The DinB superfamily protein from Flavobacteriaceae poses a problem of mixed chemistry. Its site spreads aliphatic and aromatic side chains across helices and loops, among histidines, charged groups and exposed backbone, and a 66-residue minibinder must cover the nonpolar patches while accommodating their polar neighbors. All structures and effects described here are computed, not measured, and real binding may differ.

Target sequence: MFHKDPTITFKRRSEKWYYDLQSYSTEKLYHKPLTNQWCLAELYDHIIRVAKTYQLPNFQKCIEGDIKKGKGKNSIAYLIFDLNIVPSRSIKMESFPAKIVSDFTPEVLEREALENKFKEFITETLSKETLIKHSDKALKHHHPFFGMINAAEWFSLIEIHMRHHERQKKRLELITNKKTL

Starting binder: DDDDFESKEDLKELMDEEFDNFLKKLLKEYDKYEKNYKKNGSGSGGSEYAKIYEQLAAIAAFWIFF

Predicted starting complex, target first:
Amino acid sequence: MFHKDPTITFKRRSEKWYYDLQSYSTEKLYHKPLTNQWCLAELYDHIIRVAKTYQLPNFQKCIEGDIKKGKGKNSIAYLIFDLNIVPSRSIKMESFPAKIVSDFTPEVLEREALENKFKEFITETLSKETLIKHSDKALKHHHPFFGMINAAEWFSLIEIHMRHHERQKKRLELITNKKTL
Amino acid sequence: DDDDFESKEDLKELMDEEFDNFLKKLLKEYDKYEKNYKKNGSGSGGSEYAKIYEQLAAIAAFWIFF
């Protein structure tokens, strides 16, 4: 049974990702399929970077209260947040302005630093549970594709984003298996 | 009775098509405003360019993959 509680959902996903991170060989963690493609270490840092620089700040704006009466999320947002439909479209970096691509490029961290950073990210993100539980769902902040979404919805984008990348994560895990064994 | 969508896969394709259309329009507008911004300098028209840039950054934050 899927839970609609975004903190339970994030905890389950992020702990699985953390367990996987600890299990990767050094070769698997740092292998880049092509020079312009991420390795697993970069994918993990990307998740953290997006959450810390975009999703959590906009979650916080909902908590701090900018009420937009008469507006709500659009029909596409209903598919994601209410029907749990995860976008599968991937955008190649060549189709985006170079400045934007560079702003979202993750760092390649050493294993211990990345594991610590991801563990701290999980702890810090889960610390928002009380704020979500007491949040006023009428308080919303604009998302350019989804419309006006509330704190719980902004928070849930963190785990939804991880699910969006699940296929990429699995591909990176598999591409080195025959080389490692 | 609303739709004949029988599965989440049909709805996922609908979402992806709406996203493709949204992105195409946004990139086209970005190209338009970027040209005007660079031609006219930093002070004029920058509000629309900055708004489009922020929308593209939000899309990149979620959908971009290297």
């Amino acid at each position: 049974m899927f839970h609609k509680d975004p903190t339970i959902t994030f905890k389950r996903r992020s702990e699985k990702w953390y367990y996987d991170l600890q299990s990767y060989s050094t070769e698997k963690l740092y292998h880049k399929p092509l020079t312009n493609q991420w390795c697993l270490a970069e994918l993990y840092d990307h998740i953290i970077r997006v959450a810390k620089t975009y999703q959590l700040p906009n979650f916080q704006k909902c908590i701090e209260g900018d009420i937009k009466k008469g507006k709500g999320k659009n029909s596409i947002a209903y598919l994601i947040f209410d029907l749990n439909i995860v976008p599968s479209r991937s955008i190649k970096m060549e189709s985006f302005p170079a400045k934007i691509v560079s702003d979202f490029t993750p760092e390649v961290l050493e294993r211990e630093a990345l594991e610590n950073k991801f563990k701290e990210f999980i702890t810090e993100t889960l610390s928002k549970e009380t704020l979500i539980k007491h949040s006023d769902k009428a308080l919303k902040h604009h998302h350019p594709f989804f419309g006006m979404i509330n704190a719980a919805e902004w928070f849930s984008l963190i785990e939804i984003h991880m699910r969006h990348h699940e296929r990429q994560k699995k591909r990176l895990e598999l591409i080195t298996n025959k080389k490692t064994l | 009775d609303d739709d004949d969508f029988e599965s989440k896969e049909d709805l996922k394709e609908l979402m992806d098509e709406e996203f493709d259309n949204f992105l195409k329009k946004l990139l086209k507008e970005y190209d338009k405003y970027e040209k005007n911004y660079k031609k006219n300098g930093s002070g004029s028209g920058g509000s629309e360019y900055a708004k489009i840039y922020e929308q593209l950054a939000a899309i990149a934050a979620f959908w971009i993959f290297f």

Each mutant is built on the running best and compared with it. Substitutions always refer to the binder.

## Mutant 1

p.Asp20Tyr replaces a first-helix residue salt-bridged to target Arg89, and p.Phe66Ile replaces the C-terminal ring lying against target Gln37, Trp38 and Met93. The predicted effect on binding is unfavorable. Ile66 keeps those contacts and adds backbone hydrogen bonds, but neutral Tyr20 cannot form the salt bridge, which may outweigh the gain.

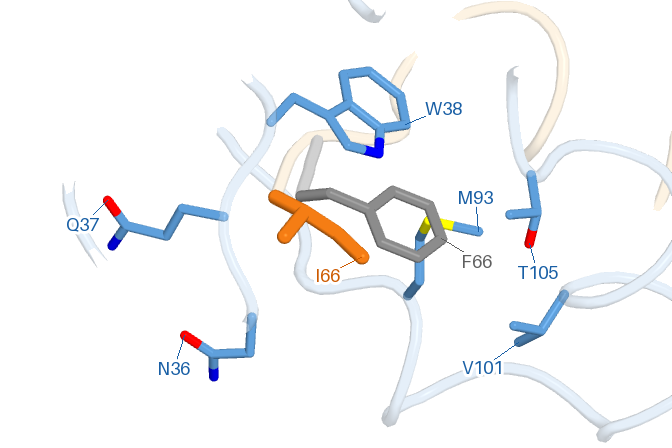
p.Phe66Ile beside target Gln37, Trp38 and Met93, with the old side chain gray, the new one orange and target residues blue. Each close-up shows one of several predicted models, with close polar atoms joined by dashes; the discussion ignores those that don't recur across predictions.

## Mutant 2

p.Phe62Ala removes a second-helix ring from among target Pro87, Ile160, His161 and His164, while p.Phe66His alters the terminal ring beside target Trp38 and Met93. In the model, the pair hurts binding. Both new residues only graze the target, so lost packing at either position could be responsible.

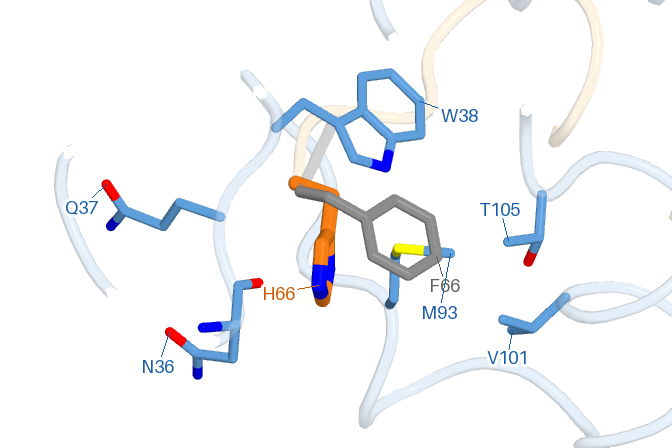
p.Phe66His near target Asn36, Gln37, Trp38 and Met93.

## Mutant 3

p.Asp16Lys changes a first-helix residue hydrogen-bonded to target Ser88 and the Arg89 backbone; p.Leu56Met changes a second-helix contact with target Phe96, Pro97 and Ile100. Together they are expected to weaken binding. Met56 retains its partners, whereas Lys16 loses the hydrogen bonds and sets a positive charge beside the arginine, making it the likelier cause.

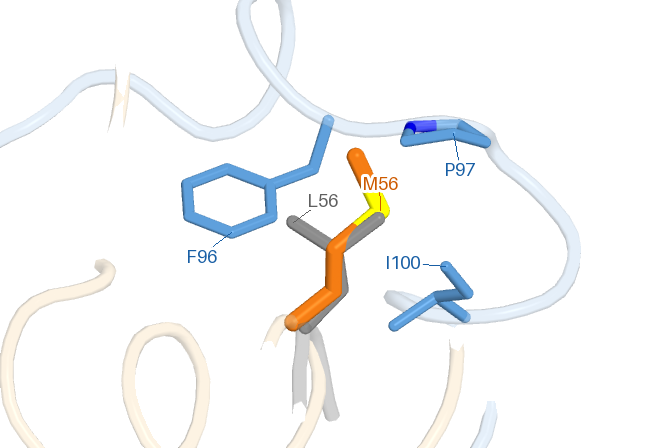
p.Leu56Met with target Phe96, Pro97 and Ile100.

## Mutant 4

p.Phe22Trp enlarges a first-helix ring resting on target Pro144 and Phe145, and p.Tyr53Phe removes the hydroxyl from a second-helix ring on target Lys99 and Ile100. For this mutant, predicted affinity declines. Both residues keep their partners, leaving no local explanation, although binder Phe62 loses its backbone hydrogen bond to target His161.

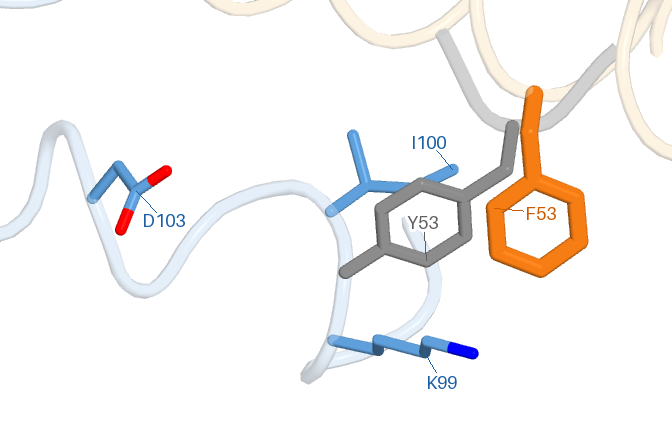
p.Tyr53Phe near target Lys99, Ile100 and Asp103.

## Mutant 5

p.Phe19Val shortens a first-helix side chain spanning target Arg89, Ile91 and Phe145. Its computed effect on binding is unfavorable. Val19 reaches only Phe145, and binder Asp16 trades its hydrogen bonds to the target backbone for a salt bridge with Arg89. With the rest of the binder unchanged, a smaller residue apparently leaves this patch underfilled.

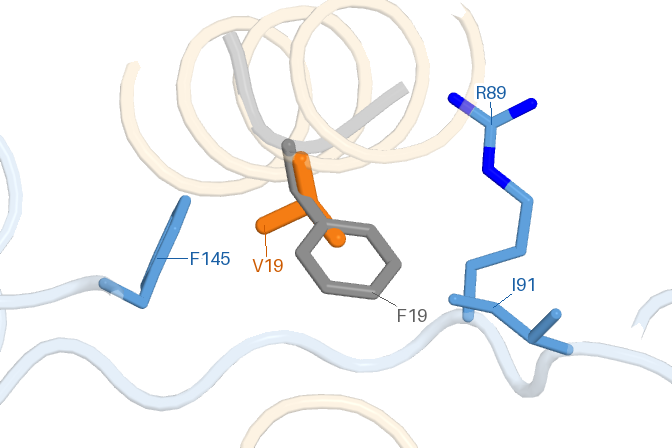
p.Phe19Val with target Arg89, Ile91 and Phe145.

## Mutant 6

p.Asp2His affects a residue with no steady target contact. p.Phe65Glu replaces a tail residue that lies against target Ser90 and Gln168 and pairs its backbone with Ile91. The combination is predicted to help binding and becomes the running best. Glu65 hydrogen-bonds to Ser90 and extends the backbone pairing to target Met93, while His2 stays clear. A carboxylate plausibly suits this polar spot better than a ring, though neither substitution is tested alone.

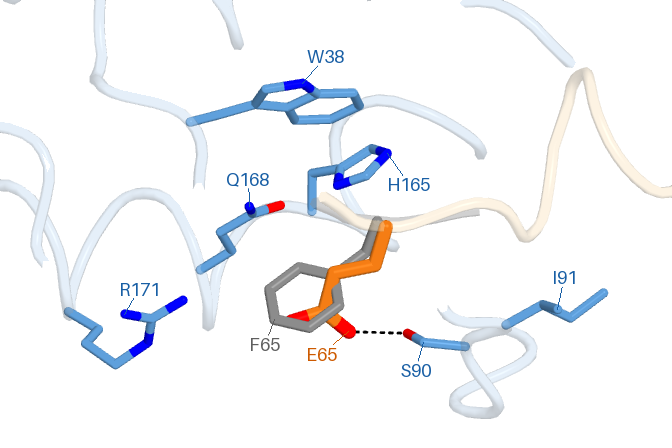
p.Phe65Glu near target Ser90, Ile91, Gln168 and Arg171.

## Mutant 7

p.Leu23Lys puts a charge on a first-helix contact with target Ile91, and p.Phe66Ala trims the ring touching target Trp38 and Met93. They are expected to weaken binding. Ala66 loses Met93 but gains a backbone hydrogen bond to target Gln168. Lys23 lies against target Ile91 and Phe96, nonpolar surroundings that probably disfavor its charge.

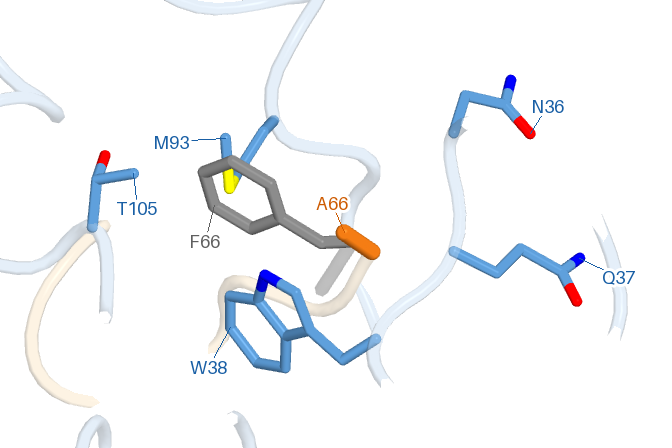
p.Phe66Ala near target Trp38 and Met93.

## Mutant 8

p.Leu56Met and p.Ile59Met replace two branched second-helix residues touching target Phe96, with Leu56 also on Ile100. Here the modelled affinity declines. Met56 adds target Pro97 and Met59 adds Phe145, but binder Asp16 loses its salt bridge to target Arg89. Flexible methionines may cost more to order than their extra contacts repay.

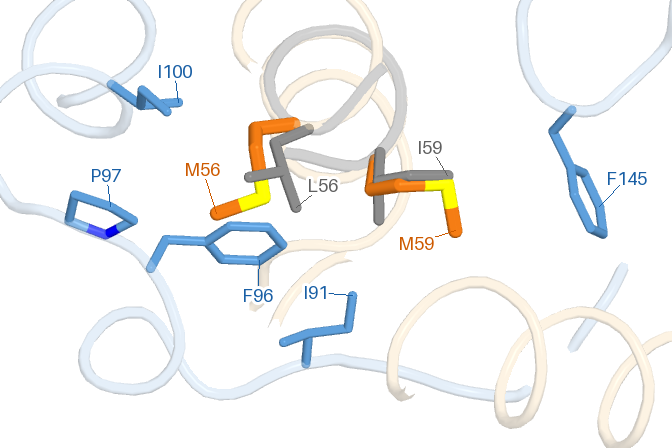
p.Leu56Met and p.Ile59Met around target Phe96, Pro97, Ile100 and Phe145.

## Mutant 9

p.Leu23Phe enlarges the side chain resting on target Ile91. The predicted effect on binding is favorable, and the substitution is carried forward. Phe23 keeps Ile91 and also reaches target Ser95 and Phe96. Lysine reached Phe96 too, so the benefit probably comes from covering it with a broad, uncharged surface.

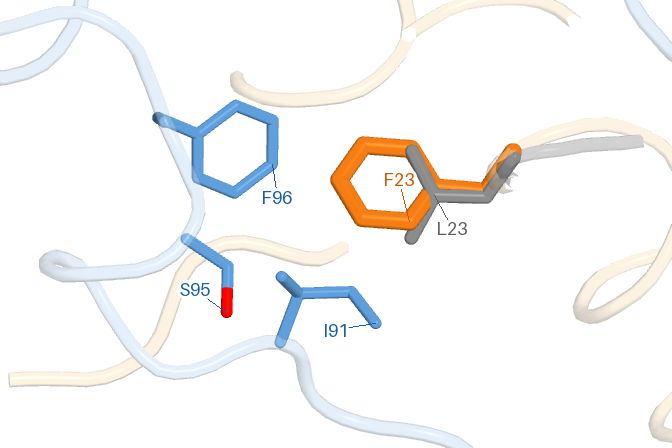
p.Leu23Phe with target Ile91, Ser95 and Phe96.

## Mutant 10

p.Glu18Arg reverses a first-helix charge beside target Ile76, and p.Phe22Tyr adds a hydroxyl to the ring on target Pro144 and Phe145. In the model, the pair badly hurts binding. Arg18 still touches Ile76, while Tyr22 loses Pro144. That small change hardly explains so large a decline; repulsion between Arg18 and this lysine- and arginine-rich target might contribute.

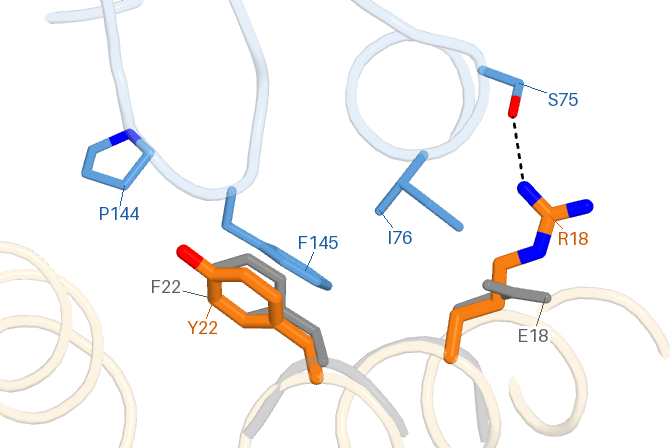
p.Glu18Arg and p.Phe22Tyr near target Ile76, Pro144 and Phe145.

## Mutant 11

p.Tyr53Asp removes a ring that lies on target Lys99 and Ile100 and now also hydrogen-bonds to Asp103. p.Ala61Asp replaces a second-helix methyl tucked against target Val50, Tyr54 and Phe104. They are expected to weaken binding greatly. Asp53 forms a salt bridge with Lys99 but gives up its other partners. Asp61 loses Tyr54 and presses a carboxylate against Val50 and Phe104, where shedding water is probably costly.

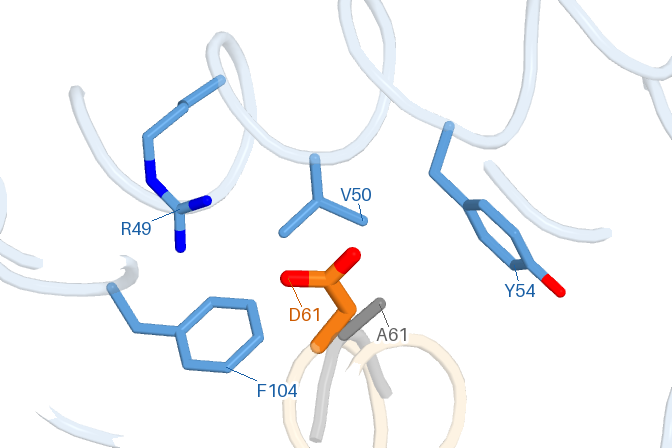
p.Ala61Asp among target Val50, Tyr54 and Phe104.

## Mutant 12

p.Asp16Ser removes the carboxylate engaging target Ser88 and Arg89, while p.Tyr53Asp again takes the ring away from target Lys99, Ile100 and Asp103. For this mutant, predicted affinity falls sharply. Ser16 merely touches Arg89, with neither hydrogen bonds nor a salt bridge. Asp53 pairs with Lys99 and retains Ile100, but that new salt bridge apparently cannot offset the combined losses.

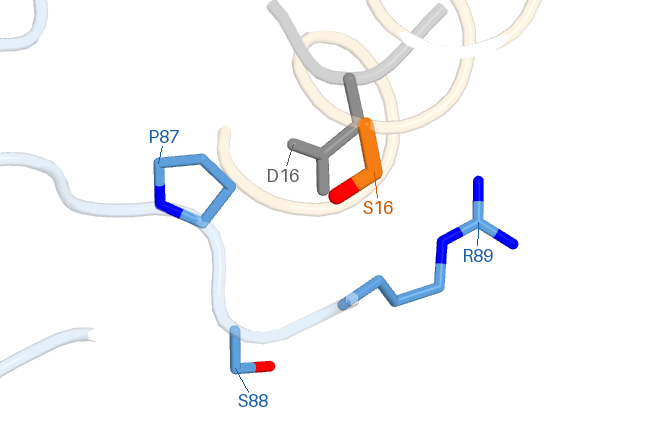
p.Asp16Ser beside target Pro87, Ser88 and Arg89.

## Mutant 13

p.Leu11Ala truncates a first-helix contact with target Leu79 and Ile85; p.Ile64Ala truncates a tail residue seated among target Met93, Phe96, Val101 and Phe104. The computed effect on binding is strongly unfavorable. Ala11 keeps only Leu79 and Ala64 only Phe96. Both probably leave hydrophobic space unfilled, and their separate costs are unknown.

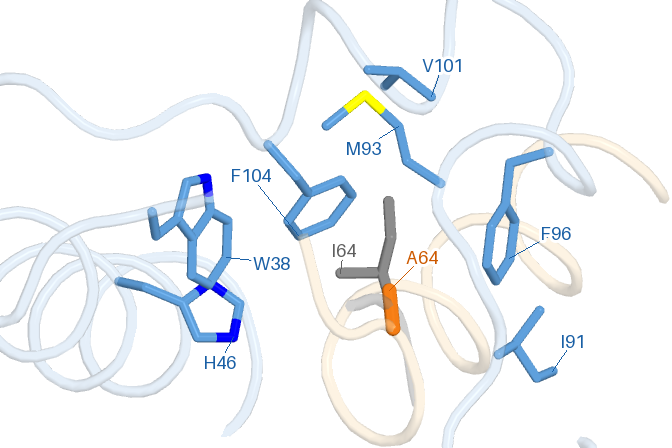
p.Ile64Ala among target Met93, Phe96, Val101 and Phe104.

## Mutant 14

p.Asp20Glu lengthens a salt-bridge partner of target Arg89 by one methylene. This is predicted to hurt binding. The bridge survives, but binder Phe19 and Trp63 both lose contact with the arginine. The shorter aspartate may hold it where those rings can reach it.

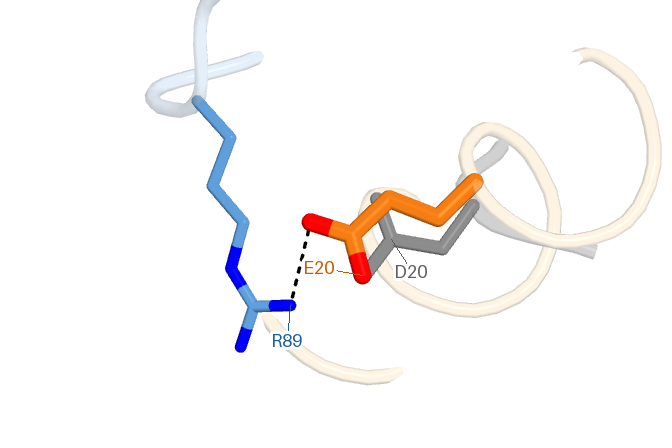
p.Asp20Glu with target Arg89.

## Mutant 15

p.Phe62Tyr adds a hydroxyl to the ring enclosed by target Pro87, Ile160, His161 and His164. It is expected to weaken binding greatly. Tyr62 keeps these neighbors but loses the backbone hydrogen bond to His161. Taken with the alanine mutant, this suggests a pocket that needs a ring yet accommodates the hydroxyl poorly.

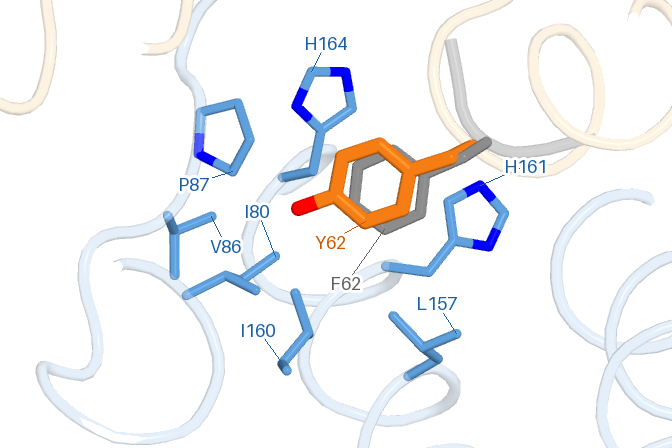
p.Phe62Tyr among target Pro87, Ile160, His161 and His164.

## Mutant 16

p.Leu27Met changes a first-helix residue that only brushes target Ser95. p.Phe66Gly deletes the terminal side chain, currently against target Trp38, Met93, Val101, Phe104 and Thr105. For this mutant, modelled affinity improves, making it the running best. Met27 remains marginal, and Gly66 makes only a backbone hydrogen bond to target Gln168. Contacts do not explain the gain, since isoleucine and alanine formed that bond too, albeit alongside other substitutions. Glycine may let the tail settle with less strain, but Met27 could contribute.

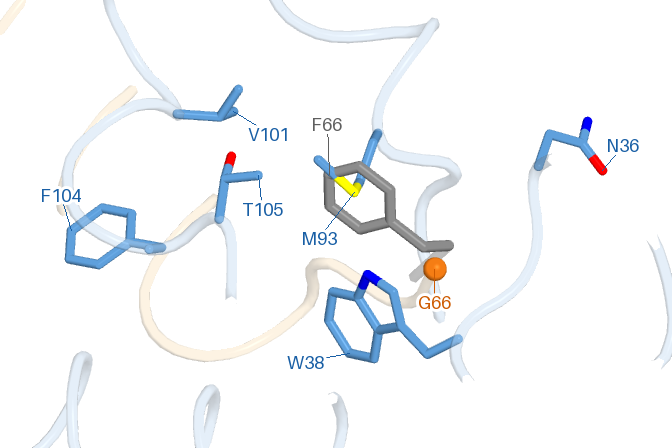
p.Phe66Gly near target Trp38, Met93, Val101 and Phe104.

## Mutant 17

p.Asp1Gly alters the N-terminal residue, which has no steady target contact. Its predicted effect on binding is essentially null, and it is not retained. Gly1 likewise stays off the interface, which probably explains the indifference.

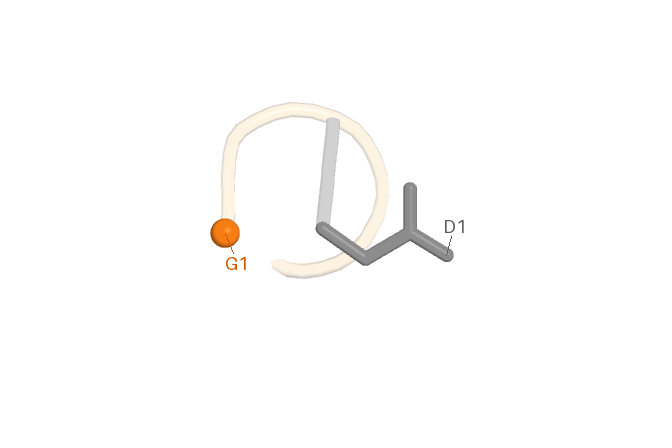
p.Asp1Gly, with no target residue close enough to be drawn.

## Mutant 18

p.Phe19Ala removes the ring on target Arg89, Ile91 and Phe145, and p.Trp63Phe shrinks a second-helix ring against target Pro87, Arg89, Phe145 and Phe146. In the model, binding hardly changes, and the running best stands. Ala19 touches only Phe145, and binder Asp16 loses its salt bridge. Phe63 gives up Arg89 and Phe146 but gains Ile91, keeping its backbone bond there. This repacking may offset a loss that valine at position 19 suffered alone.

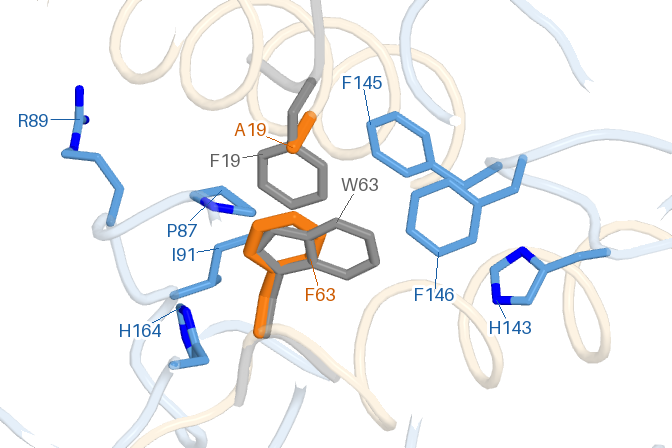
p.Trp63Phe and p.Phe19Ala around target Pro87, Arg89, Ile91, Phe145 and Phe146.

## The resulting design

The best design overall is mutant 16, which carries p.Asp2His, p.Leu23Phe, p.Leu27Met, p.Phe65Glu and p.Phe66Gly. Its interface is modelled with confidence, and its predicted binding far exceeds that of the start.

Final binder: DHDDFESKEDLKELMDEEFDNFFKKLMKEYDKYEKNYKKNGSGSGGSEYAKIYEQLAAIAAFWIEG

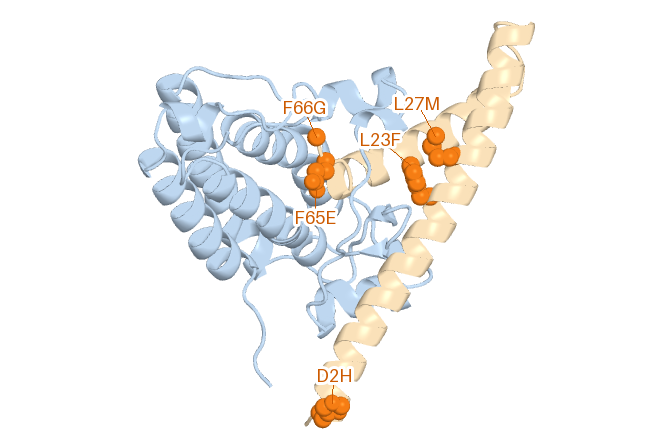
The final complex, with the target pale blue, the binder pale orange and side chains differing from the start as orange spheres.

The predictions favor a hydrophobic center: binder Phe62 against target His161 and His164, and Phe23 over target Ile91 and Phe96, each supported by a single substitution. Paired substitutions also suggest keeping Leu11 and Ile64 large and aliphatic, Ala61 small, and Phe22 and Tyr53 as they are. Binder Phe19 and Trp63 share a patch that seems to allow some joint repacking.

At the polar rim, the predictions favor binder Asp16 and Asp20 beside target Ser88 and Arg89. They also favor a tail ending in Glu65 and Gly66, with the glutamate bonding to target Ser90 and, in the final model, Arg171. They argue against a hydroxyl at binder position 62, a longer acid at 20, charges against nonpolar patches at 23 or 61, and trading hydrophobic packing for a salt bridge.